# Tuning an antibody Fv against a helix-hairpin-helix protein

The surface this Fv covers is a patch of short helices and connecting loops, with a tryptophan, small hydrophobic residues and exposed backbone beside a largely acidic stretch. It belongs to a helix-hairpin-helix DNA-binding motif class 1 domain-containing protein from a marine sediment metagenome.

Target sequence: MSNELERVSGIGPVSATNLNKAGVKTIEEIAVAKPEDLAWIKGIGIISARKIIENANDLLKLEKNIQLVLDSIKENVIK

Starting Fv: VH: EVKLLESGPGLVAPSESLSITCTISGFSLTDFGVSWIRQPPGKGLEWLGVITPKEYKYFNSLFKSRLSITRDNSKSQVFLEMDSLQTDDTAMYYCAKTRVGGAMDYWGQGTSVTVSS VL: EIVMTQSPKFMSTSIGDRVNITCKATQNIRKLLTWYQQKPGQSPQALIFLASKRFTGVPARFTGSGSGTDFTLTINNVKSEDLADYFCLQRDDTPRTFGSGTKLEIK

Structure prediction before any mutation:
Amino acid sequence: MSNELERVSGIGPVSATNLNKAGVKTIEEIAVAKPEDLAWIKGIGIISARKIIENANDLLKLEKNIQLVLDSIKENVIK
Amino acid sequence: EVKLLESGPGLVAPSESLSITCTISGFSLTDFGVSWIRQPPGKGLEWLGVITPKEYKYFNSLFKSRLSITRDNSKSQVFLEMDSLQTDDTAMYYCAKTRVGGAMDYWGQGTSVTVSS
Amino acid sequence: EIVMTQSPKFMSTSIGDRVNITCKATQNIRKLLTWYQQKPGQSPQALIFLASKRFTGVPARFTGSGSGTDFTLTINNVKSEDLADYFCLQRDDTPRTFGSGTKLEIK
């Protein structure tokens, strides 16, 4: 199966594997992380960590907004 | 199977130094950090510090001046050194496997250290 | 440093009861809170991370909630094996700091 973390822009297959080895498996875990903590991971520096965290937060916000729109559509179709 | 085992001197005289070895198996020190925590008798837990996979070290500021954390990756060992022990340093000392972000998911059984004349 | 205050310090409960243990932080730690269980004579065991997510193998009757400064560990349908000390850990800042602990006794 593809790695869930690769959905975050800036996380490739190698970084996703290294994050999984370190016990980070969900996008929410990335989104709430401190940059210096993600920089524990081989191949992730402080600058890329900040970008990855920003991208994870943007992705979660987008998915939440899509779900809200879908819920609104369902309510407007049901009479 | 993740395992950690602390090994220390048991008894230390006041003003002397403490050395504790944490021997780990089931994970690599290049993948996970190791934290040190202590628990004085009848009291709560105190975080002492951590060594990261990249060998960065972070210490509790209350102890920073007398703590050292090092490792030997080839032996799968992490070392805690503490100087100038006093009786209030008497505690159970633990090492713990630490995920990125600081969560300590597996702990050793602990080693008891008593500081007494 | 961030101080974590737990309440109650002691609790006596019956099998089958629902128990709430709280942790309060002196500043906003978002959801960067972990709960631990320490049974008598044992080292601590991890229960909950990110305030509400269970570690693998933790029974569903353990749930965590809260964000910001106020957090709750809930034990539903208490069992005799739940006799332990419970404490929280904040990991938002260095030094990492633990809550003062809650001793749970089973009547």
């Amino acid at each position: 199966m593809s790695n869930e973390l690769e959905r975050v822009s800036g996380i490739g297959p190698v970084s996703a594997t290294n994050l999984n080895k370190a016990g980070v498996k969900t996008i929410e875990e990335i989104a709430v992380a401190k940059p210096e903590d993600l920089a524990w991971i081989k191949g992730i520096g402080i600058i890329s960590a900040r970008k990855i965290i920003e991208n994870a937060n943007d992705l979660l916000k987008l998915e939440k907004n899509i779900q809200l729109v879908l819920d609104s559509i369902k309510e407007n179709v049901i009479k | 199977e993740v395992k950690l085992l602390e090994s220390g001197p048991g008894l230390v005289a006041p003003s002397e130094s403490l050395s504790i070895t944490c021997t780990i198996s089931g994970f690599s020190l290049t993948d996970f950090g190791v934290s040190w925590i202590r628990q004085p008798p009848g009291k709560g837990l105190e975080w002492l510090g951590v060594i990261t996979p990249k060998e960065y070290k972070y210490f509790n500021s209350l102890f920073k001046s007398r703590l050292s954390i090092t490792r030997d990756n080839s032996k799968s060992q992490v070392f805690l050194e503490m100087d100038s022990l006093q009786t209030d340093d008497t505690a159970m000392y633990y090492c713990a496997k630490t995920r990125v972000g600081g969560a300590m998911d597996y702990w050793g059984q602990g080693t008891s250290v008593t500081v007494s004349s | 440093e961030i101080v974590m205050t737990q309440s109650p310090k002691f609790m006596s409960t019956s099998i089958g009861d629902r128990v709430n243990i709280t942790c309060k932080a002196t500043q906003n730690i978002r959801k960067l809170l972990t709960w631990y269980q320490q049974k008598p004579g044992q080292s601590p065991q991890a229960l909950i991370f990110l305030a509400s997510k269970r570690f693998t193998g933790v029974p569903a009757r353990f749930t965590g909630s809260g964000s910001g400064t106020d957090f709750t560990l809930t034990i539903n349908n208490v069992k005799s094996e739940d006799l332990a000390d419970y404490f929280c850990l904040q990991r938002d800042d260095t030094p990492r700091t633990f809550g003062s602990g809650t001793k749970l006794e089973i009547k």

Numbering is sequential along each chain. All structures and binding effects here are computed, not measured.

At the start, VH Thr52, Pro53, Lys54, Thr98 and Val100 surround target Trp40, while VL forms salt bridges with target Glu28, Lys34 and Asp37. Each design is built on the running best, initially this Fv.

## CDR-H1 and the VL side

The first design pairs VH F32Y with VL D92I, and appears strongly detrimental to predicted binding. Phe32 in CDR-H1 originally rests against target Lys21 and Ala22, and Asp92 in CDR-L3 hydrogen-bonds through its backbone to target Lys34. The mutations add a hydroxyl and remove a negative charge, but the variant cannot be placed reliably, so the cause is unclear.

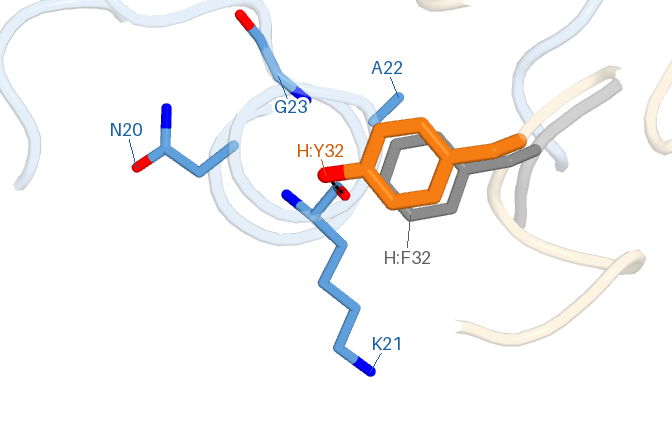
VH F32Y near target Lys21, Ala22 and Gly23, with the old side chain gray, the new one orange and target residues blue. Here and below, any dashes link polar atoms that lie close in one sampled model; only those that persist from model to model count as bonds in the text.

The VH G33L plus VL F49Y variant, set against the running best, is a much weaker predicted binder. Gly33 in CDR-H1 only grazes target Trp40, and VL framework Phe49 lies against target Glu29. A leucine might crowd the tryptophan, though without a trustworthy structure that is a guess.

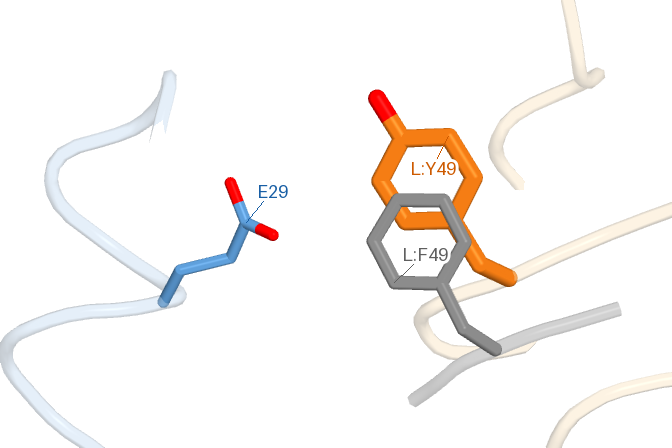
VL F49Y beside target Glu29.

Combining VH D31E and G101P with VL L50G is likely a large setback. Beforehand, VH Asp31 brushes target Lys21 and Ala22, VH Gly101 brushes target Asp37, and Leu50 in CDR-L2 covers target Glu29 and Val32. Glycine removes that cover and proline restricts the CDR-H3 backbone. Either could hurt, but the new binding mode is uncertain.

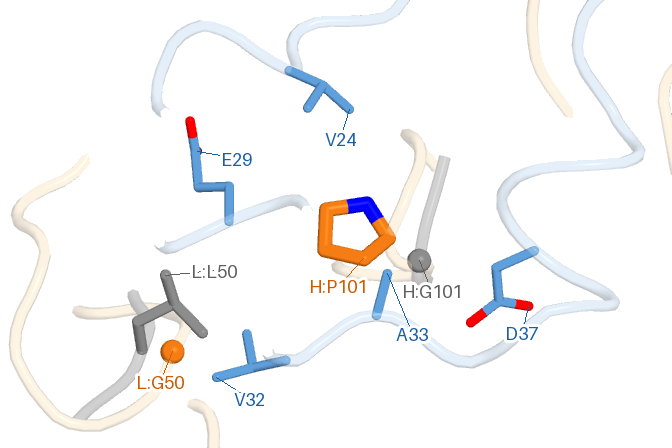
VH G101P and VL L50G with target Glu29, Val32 and Asp37.

## CDR-H2 and the target tryptophan

VH T30D, F32A and T52I together appear detrimental to modelled binding. In the running best, VH Thr30 has no consistent partner, VH Phe32 meets target Lys21 and Ala22, and VH Thr52 touches target Trp40. The design adds a charge, deletes a ring and puts more bulk by the tryptophan, with no dependable pose to separate these effects.

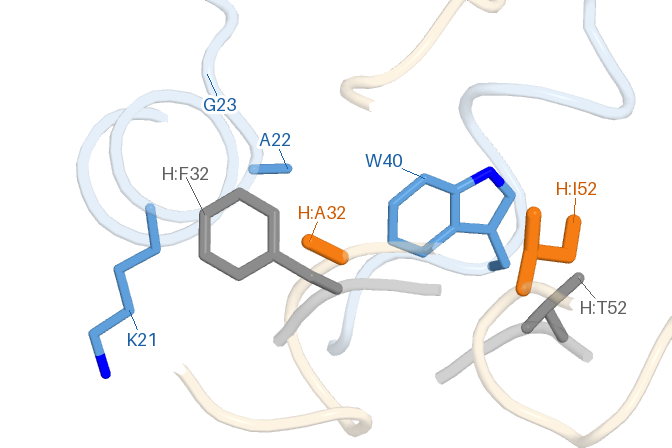
VH F32A and T52I with target Lys21, Ala22 and Trp40.

With VH T52V and K54Y plus VL L50Y, the Fv is predicted to bind far more weakly than the running best. VH Lys54 normally hydrogen-bonds to the backbone of target Ala39, Ile41 and Ile44. An ammonium group suits the carbonyls at a helix end, and tyrosine could hardly serve them all. That is a plausible cause, but the variant's placement is unresolved, and the residues facing target Trp40 and Glu29 change too.

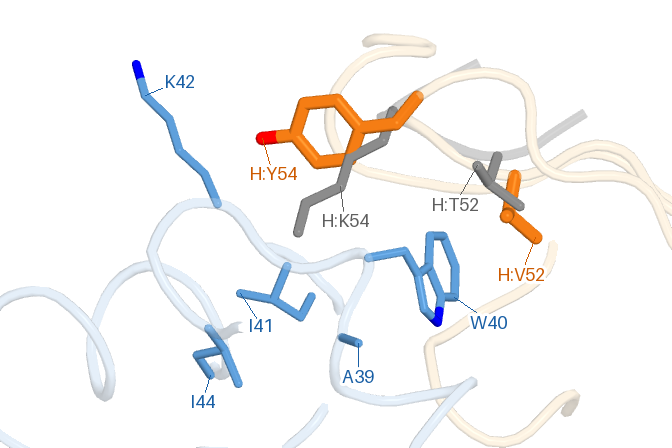
VH K54Y and T52V near target Ala39, Trp40, Ile41 and Ile44.

## CDR-H3 and the surrounding loops

VH D31Y with V100P is likely a large improvement. Where aspartate only skims target Lys21 and Ala22, VH Tyr31 packs against them, as a ring can against a lysine's hydrocarbon stem and an alanine's methyl. Pro100 in CDR-H3 keeps valine's contacts with target Ala22, Val24 and Trp40, loses those with Asp37 and Ile41 in this model, and may stiffen the loop. The credit cannot be divided, and both mutations carry forward.

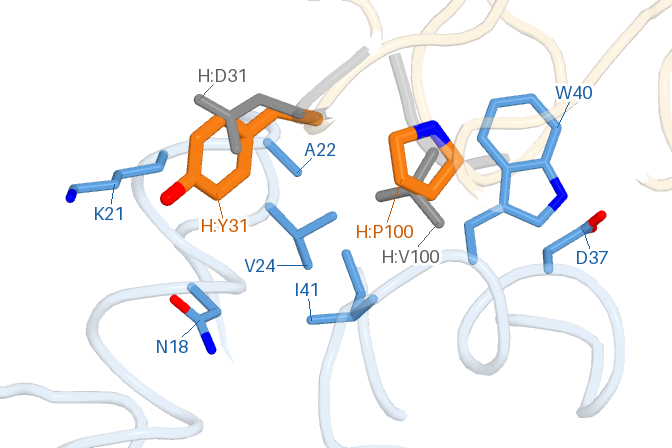
VH V100P and D31Y with target Lys21, Ala22, Val24 and Trp40.

VH G101N appears inconsequential for predicted binding. A glancing contact with target Asp37 gives way to an equally faint one with target Glu29. Asparagine seems to fit without finding a real partner, and glycine stays.

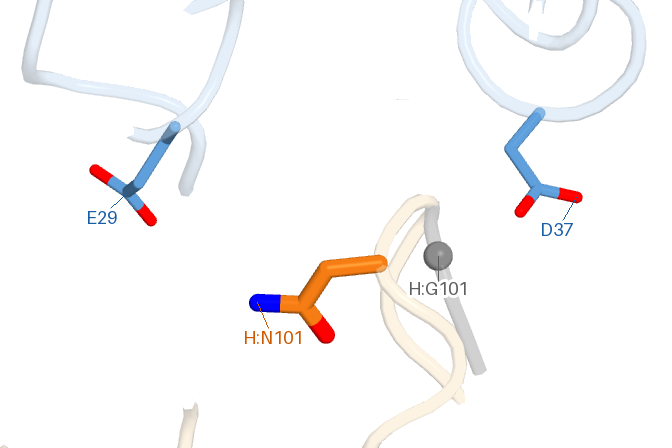
VH G101N with target Glu29 and Asp37.

The VL R91S variant, compared with the running best, is a stronger predicted binder. Neither residue at this CDR-L3 position holds a steady contact with the target, so the contacts do not explain the gain. Removing a bulky cation might ease loop packing or electrostatics. VL Ser91 is kept.

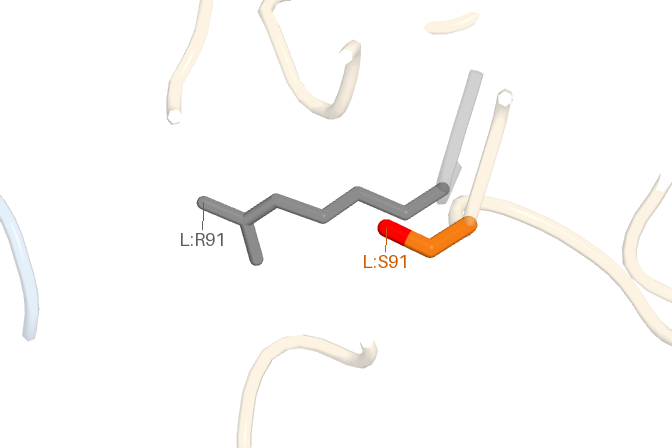
VL R91S, with no target residue near enough to draw.

VH T98K and P100I plus VL K31L are likely a major setback. VH Lys98 trades threonine's packing on target Trp40 for a salt bridge with target Asp37. VH Ile100 meets target Val24, Ala33 and Leu38, leaving Ala22 and Trp40, and VL Leu31 loses lysine's faint touch on target Glu28. VH Lys54 also loses its packing on target Ala39 and its bond to target Ile44. The new salt bridge seems poor compensation for a loosened grip around the tryptophan.

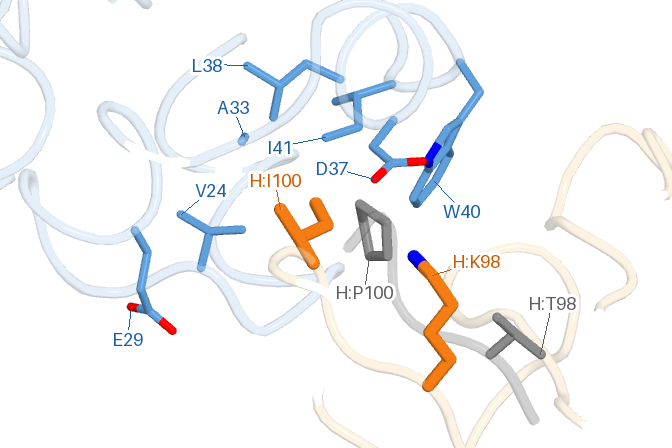
VH P100I and T98K among target Val24, Ala33, Asp37, Leu38 and Trp40.

VH T98L and P100S with VL L50P appear highly detrimental to computed binding. The outgoing VH residues both touch target Trp40, and VL Leu50 leans on target Glu29. Serine offers less nonpolar surface and proline could distort CDR-L2, but no credible complex emerges to check either idea.

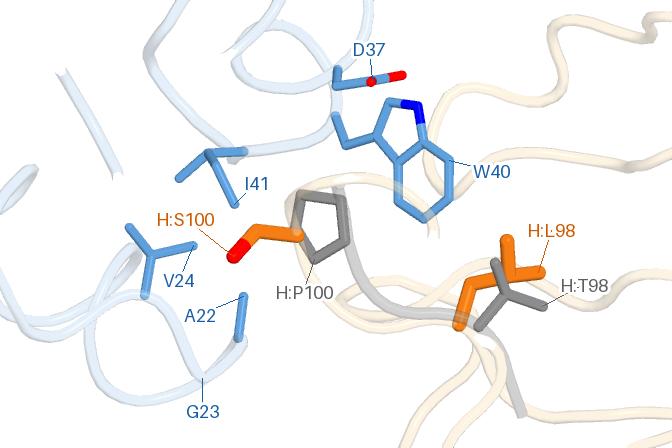
VH P100S and T98L laid onto the earlier design's pose, near target Ala22, Val24 and Trp40.

## CDR-H2 and the interface rim

The VH P53M variant is expected to be a much weaker binder than the running best. Methionine still contacts target Trp40, as proline does, while VH Pro100 gains target Ile41 and VH Tyr31 loses target Ala22. These small shifts hardly explain so large a drop. Since the mutation comes alone, a reasonable inference is that proline's compact, rigid ring helps shape CDR-H2.

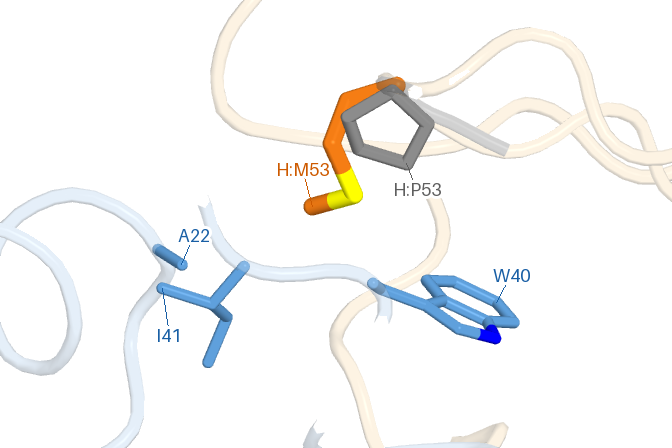
VH P53M with target Ala22, Trp40 and Ile41.

VH F32G and Y58M with VL K53I are likely a wash. VH Gly32 and its neighbor Tyr31 lose target Ala22, VH Met58 drops a marginal contact with target Glu36, and VL Ile53 gives up the salt bridge to target Glu28. Meanwhile VH Lys97 bonds to the backbone of target Lys21 and VH Arg99 settles against target Gly23, perhaps offsetting the losses. The running best is unchanged.

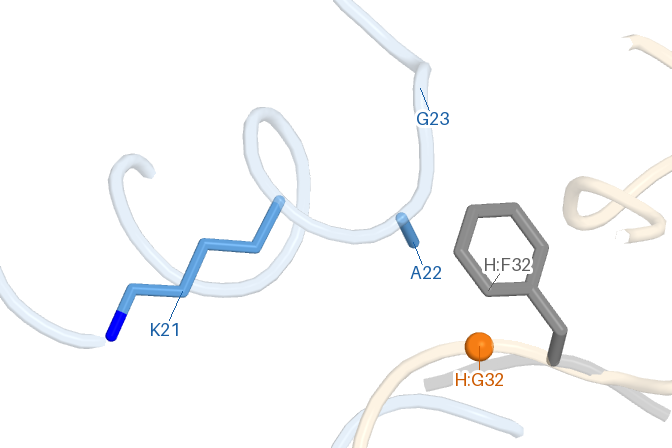
VH F32G beside target Lys21, Ala22 and Gly23.

VH Y58K with VL L32F and D92Y appears beneficial to predicted binding. In CDR-L1, Leu32 hardly reaches target Val32, whereas the broader phenylalanine lies against target Ala33 and Lys34. VL Tyr92 keeps the backbone hydrogen bond to target Lys34, and VH Lys58 stays at the fringe of target Glu36. New hydrogen bonds run from the backbones of VL Ser91 and VH Gly101 to target Lys34 and Asp37 respectively, and VL Lys53 packs against target Glu29. The phenylalanine is a tempting explanation but is not tested alone. All three mutations carry forward.

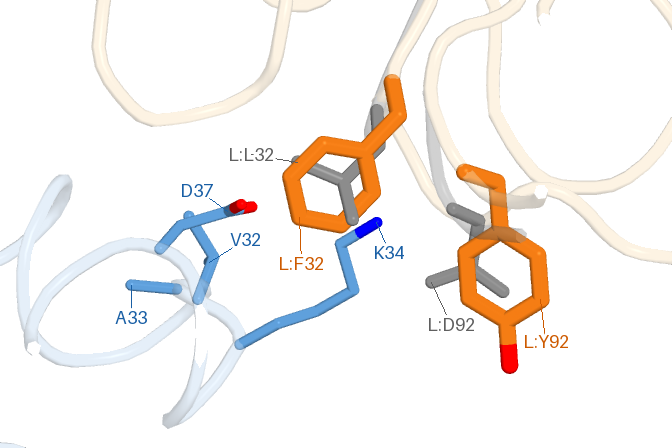
VL L32F and D92Y with target Val32, Ala33, Lys34 and Asp37.

## CDR-H1 and CDR-H3 around target Gly23

The variant with VH Y31Q and G101K plus VL R30A is modelled as a far weaker binder than the running best. It replaces the VH Tyr31 ring on target Asn18, Lys21 and Ala22, and removes the VL Arg30 side chain that bonds to the backbone of target Val32. It also adds a long cation where the VH Gly101 backbone meets target Asp37. Any of these could matter, and the pose is too uncertain to say which.

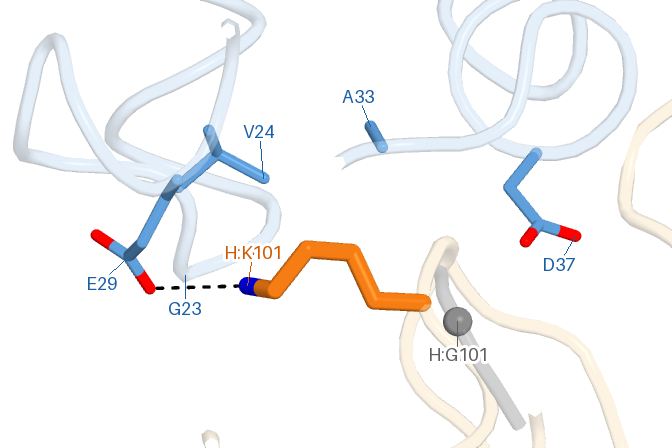
VH G101K near target Val24, Glu29 and Asp37.

VH Y31F, F32Y and P100I together likely make little difference, and are not kept. VH Phe31 retains tyrosine's contacts, suggesting that the ring is what counts. VH Tyr32 swaps packing on target Lys21 for hydrogen bonds to the backbone of target Lys21 and Gly23. VH Ile100 loses target Ala22 but holds Val24, Asp37, Trp40 and Ile41, and VH Lys54 gains contact with that tryptophan. The earlier setbacks involving F32Y or P100I may therefore reflect their companion mutations or background.

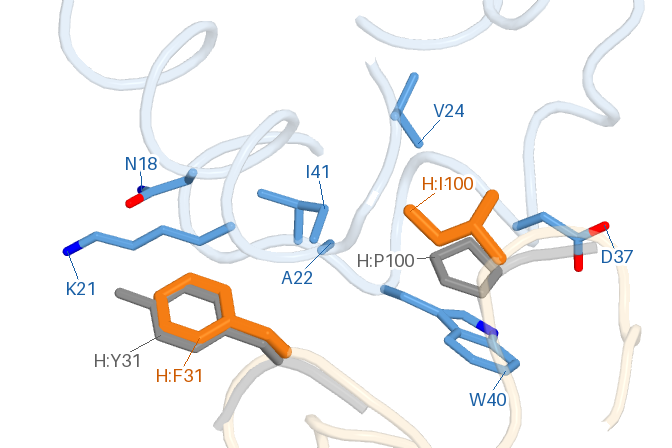
VH P100I and Y31F with target Asn18, Lys21, Val24 and Trp40.

VH R99F appears neutral for predicted binding. The arginine's hydrogen bond to the backbone of target Gly23 disappears, and phenylalanine only grazes target Trp40. VL Lys53 gains a hydrogen bond to target Thr26 and a salt bridge with target Glu29, which may compensate. Arginine stays.

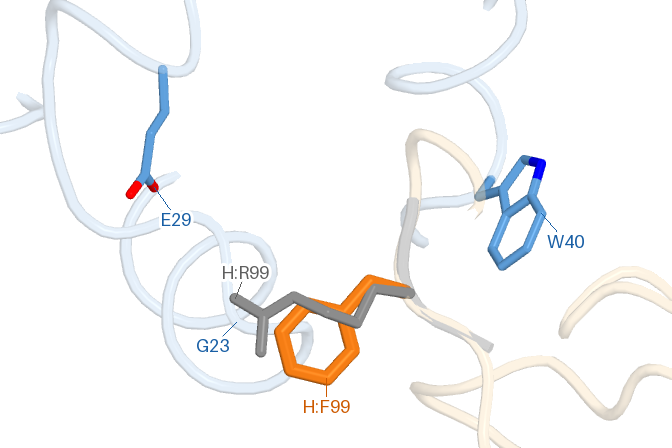
VH R99F with target Gly23, Glu29 and Trp40.

## The whole interface

The overall best design carries VH D31Y, Y58K and V100P with VL L32F, R91S and D92Y. It is predicted to bind far better than the start, with a confidently modelled interface.

Final Fv: VH: EVKLLESGPGLVAPSESLSITCTISGFSLTYFGVSWIRQPPGKGLEWLGVITPKEYKKFNSLFKSRLSITRDNSKSQVFLEMDSLQTDDTAMYYCAKTRPGGAMDYWGQGTSVTVSS VL: EIVMTQSPKFMSTSIGDRVNITCKATQNIRKFLTWYQQKPGQSPQALIFLASKRFTGVPARFTGSGSGTDFTLTINNVKSEDLADYFCLQSYDTPRTFGSGTKLEIK

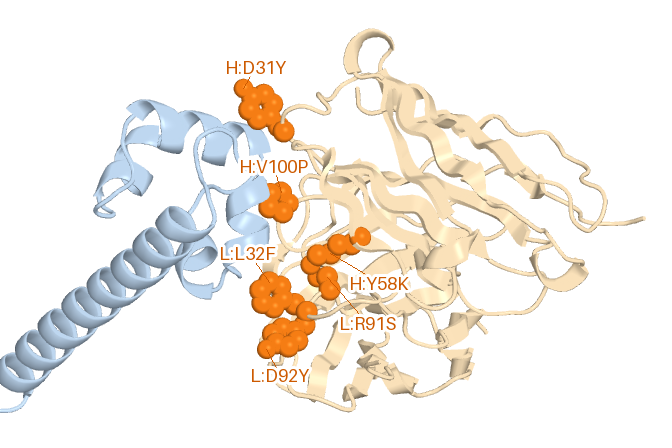
The final complex, with the target pale blue, the binder pale orange and side chains that differ from the start as orange spheres.

The predictions favor enclosing target Trp40 with compact residues: VH Thr52, Pro53 and Thr98, plus a nonpolar residue such as proline or isoleucine at VH 100. Beside them, VH Lys54 supplies hydrogen bonds to the target backbone. They also favor aromatic rings at VH 31, over target Lys21 and Ala22, and at VL 32, over target Ala33 and Lys34, although both arrive with other mutations. Serine is preferred to arginine at VL 91, where CDR-L3 engages target Lys34 through its backbone.

VH 32, 58 and 99 look more permissive. The clearest mutation to avoid is VH P53M. Replacing VH Lys54, VH Thr98 or VL Leu50, or putting proline or lysine at VH 101, also accompanies large predicted losses, though only ever in combination with other mutations.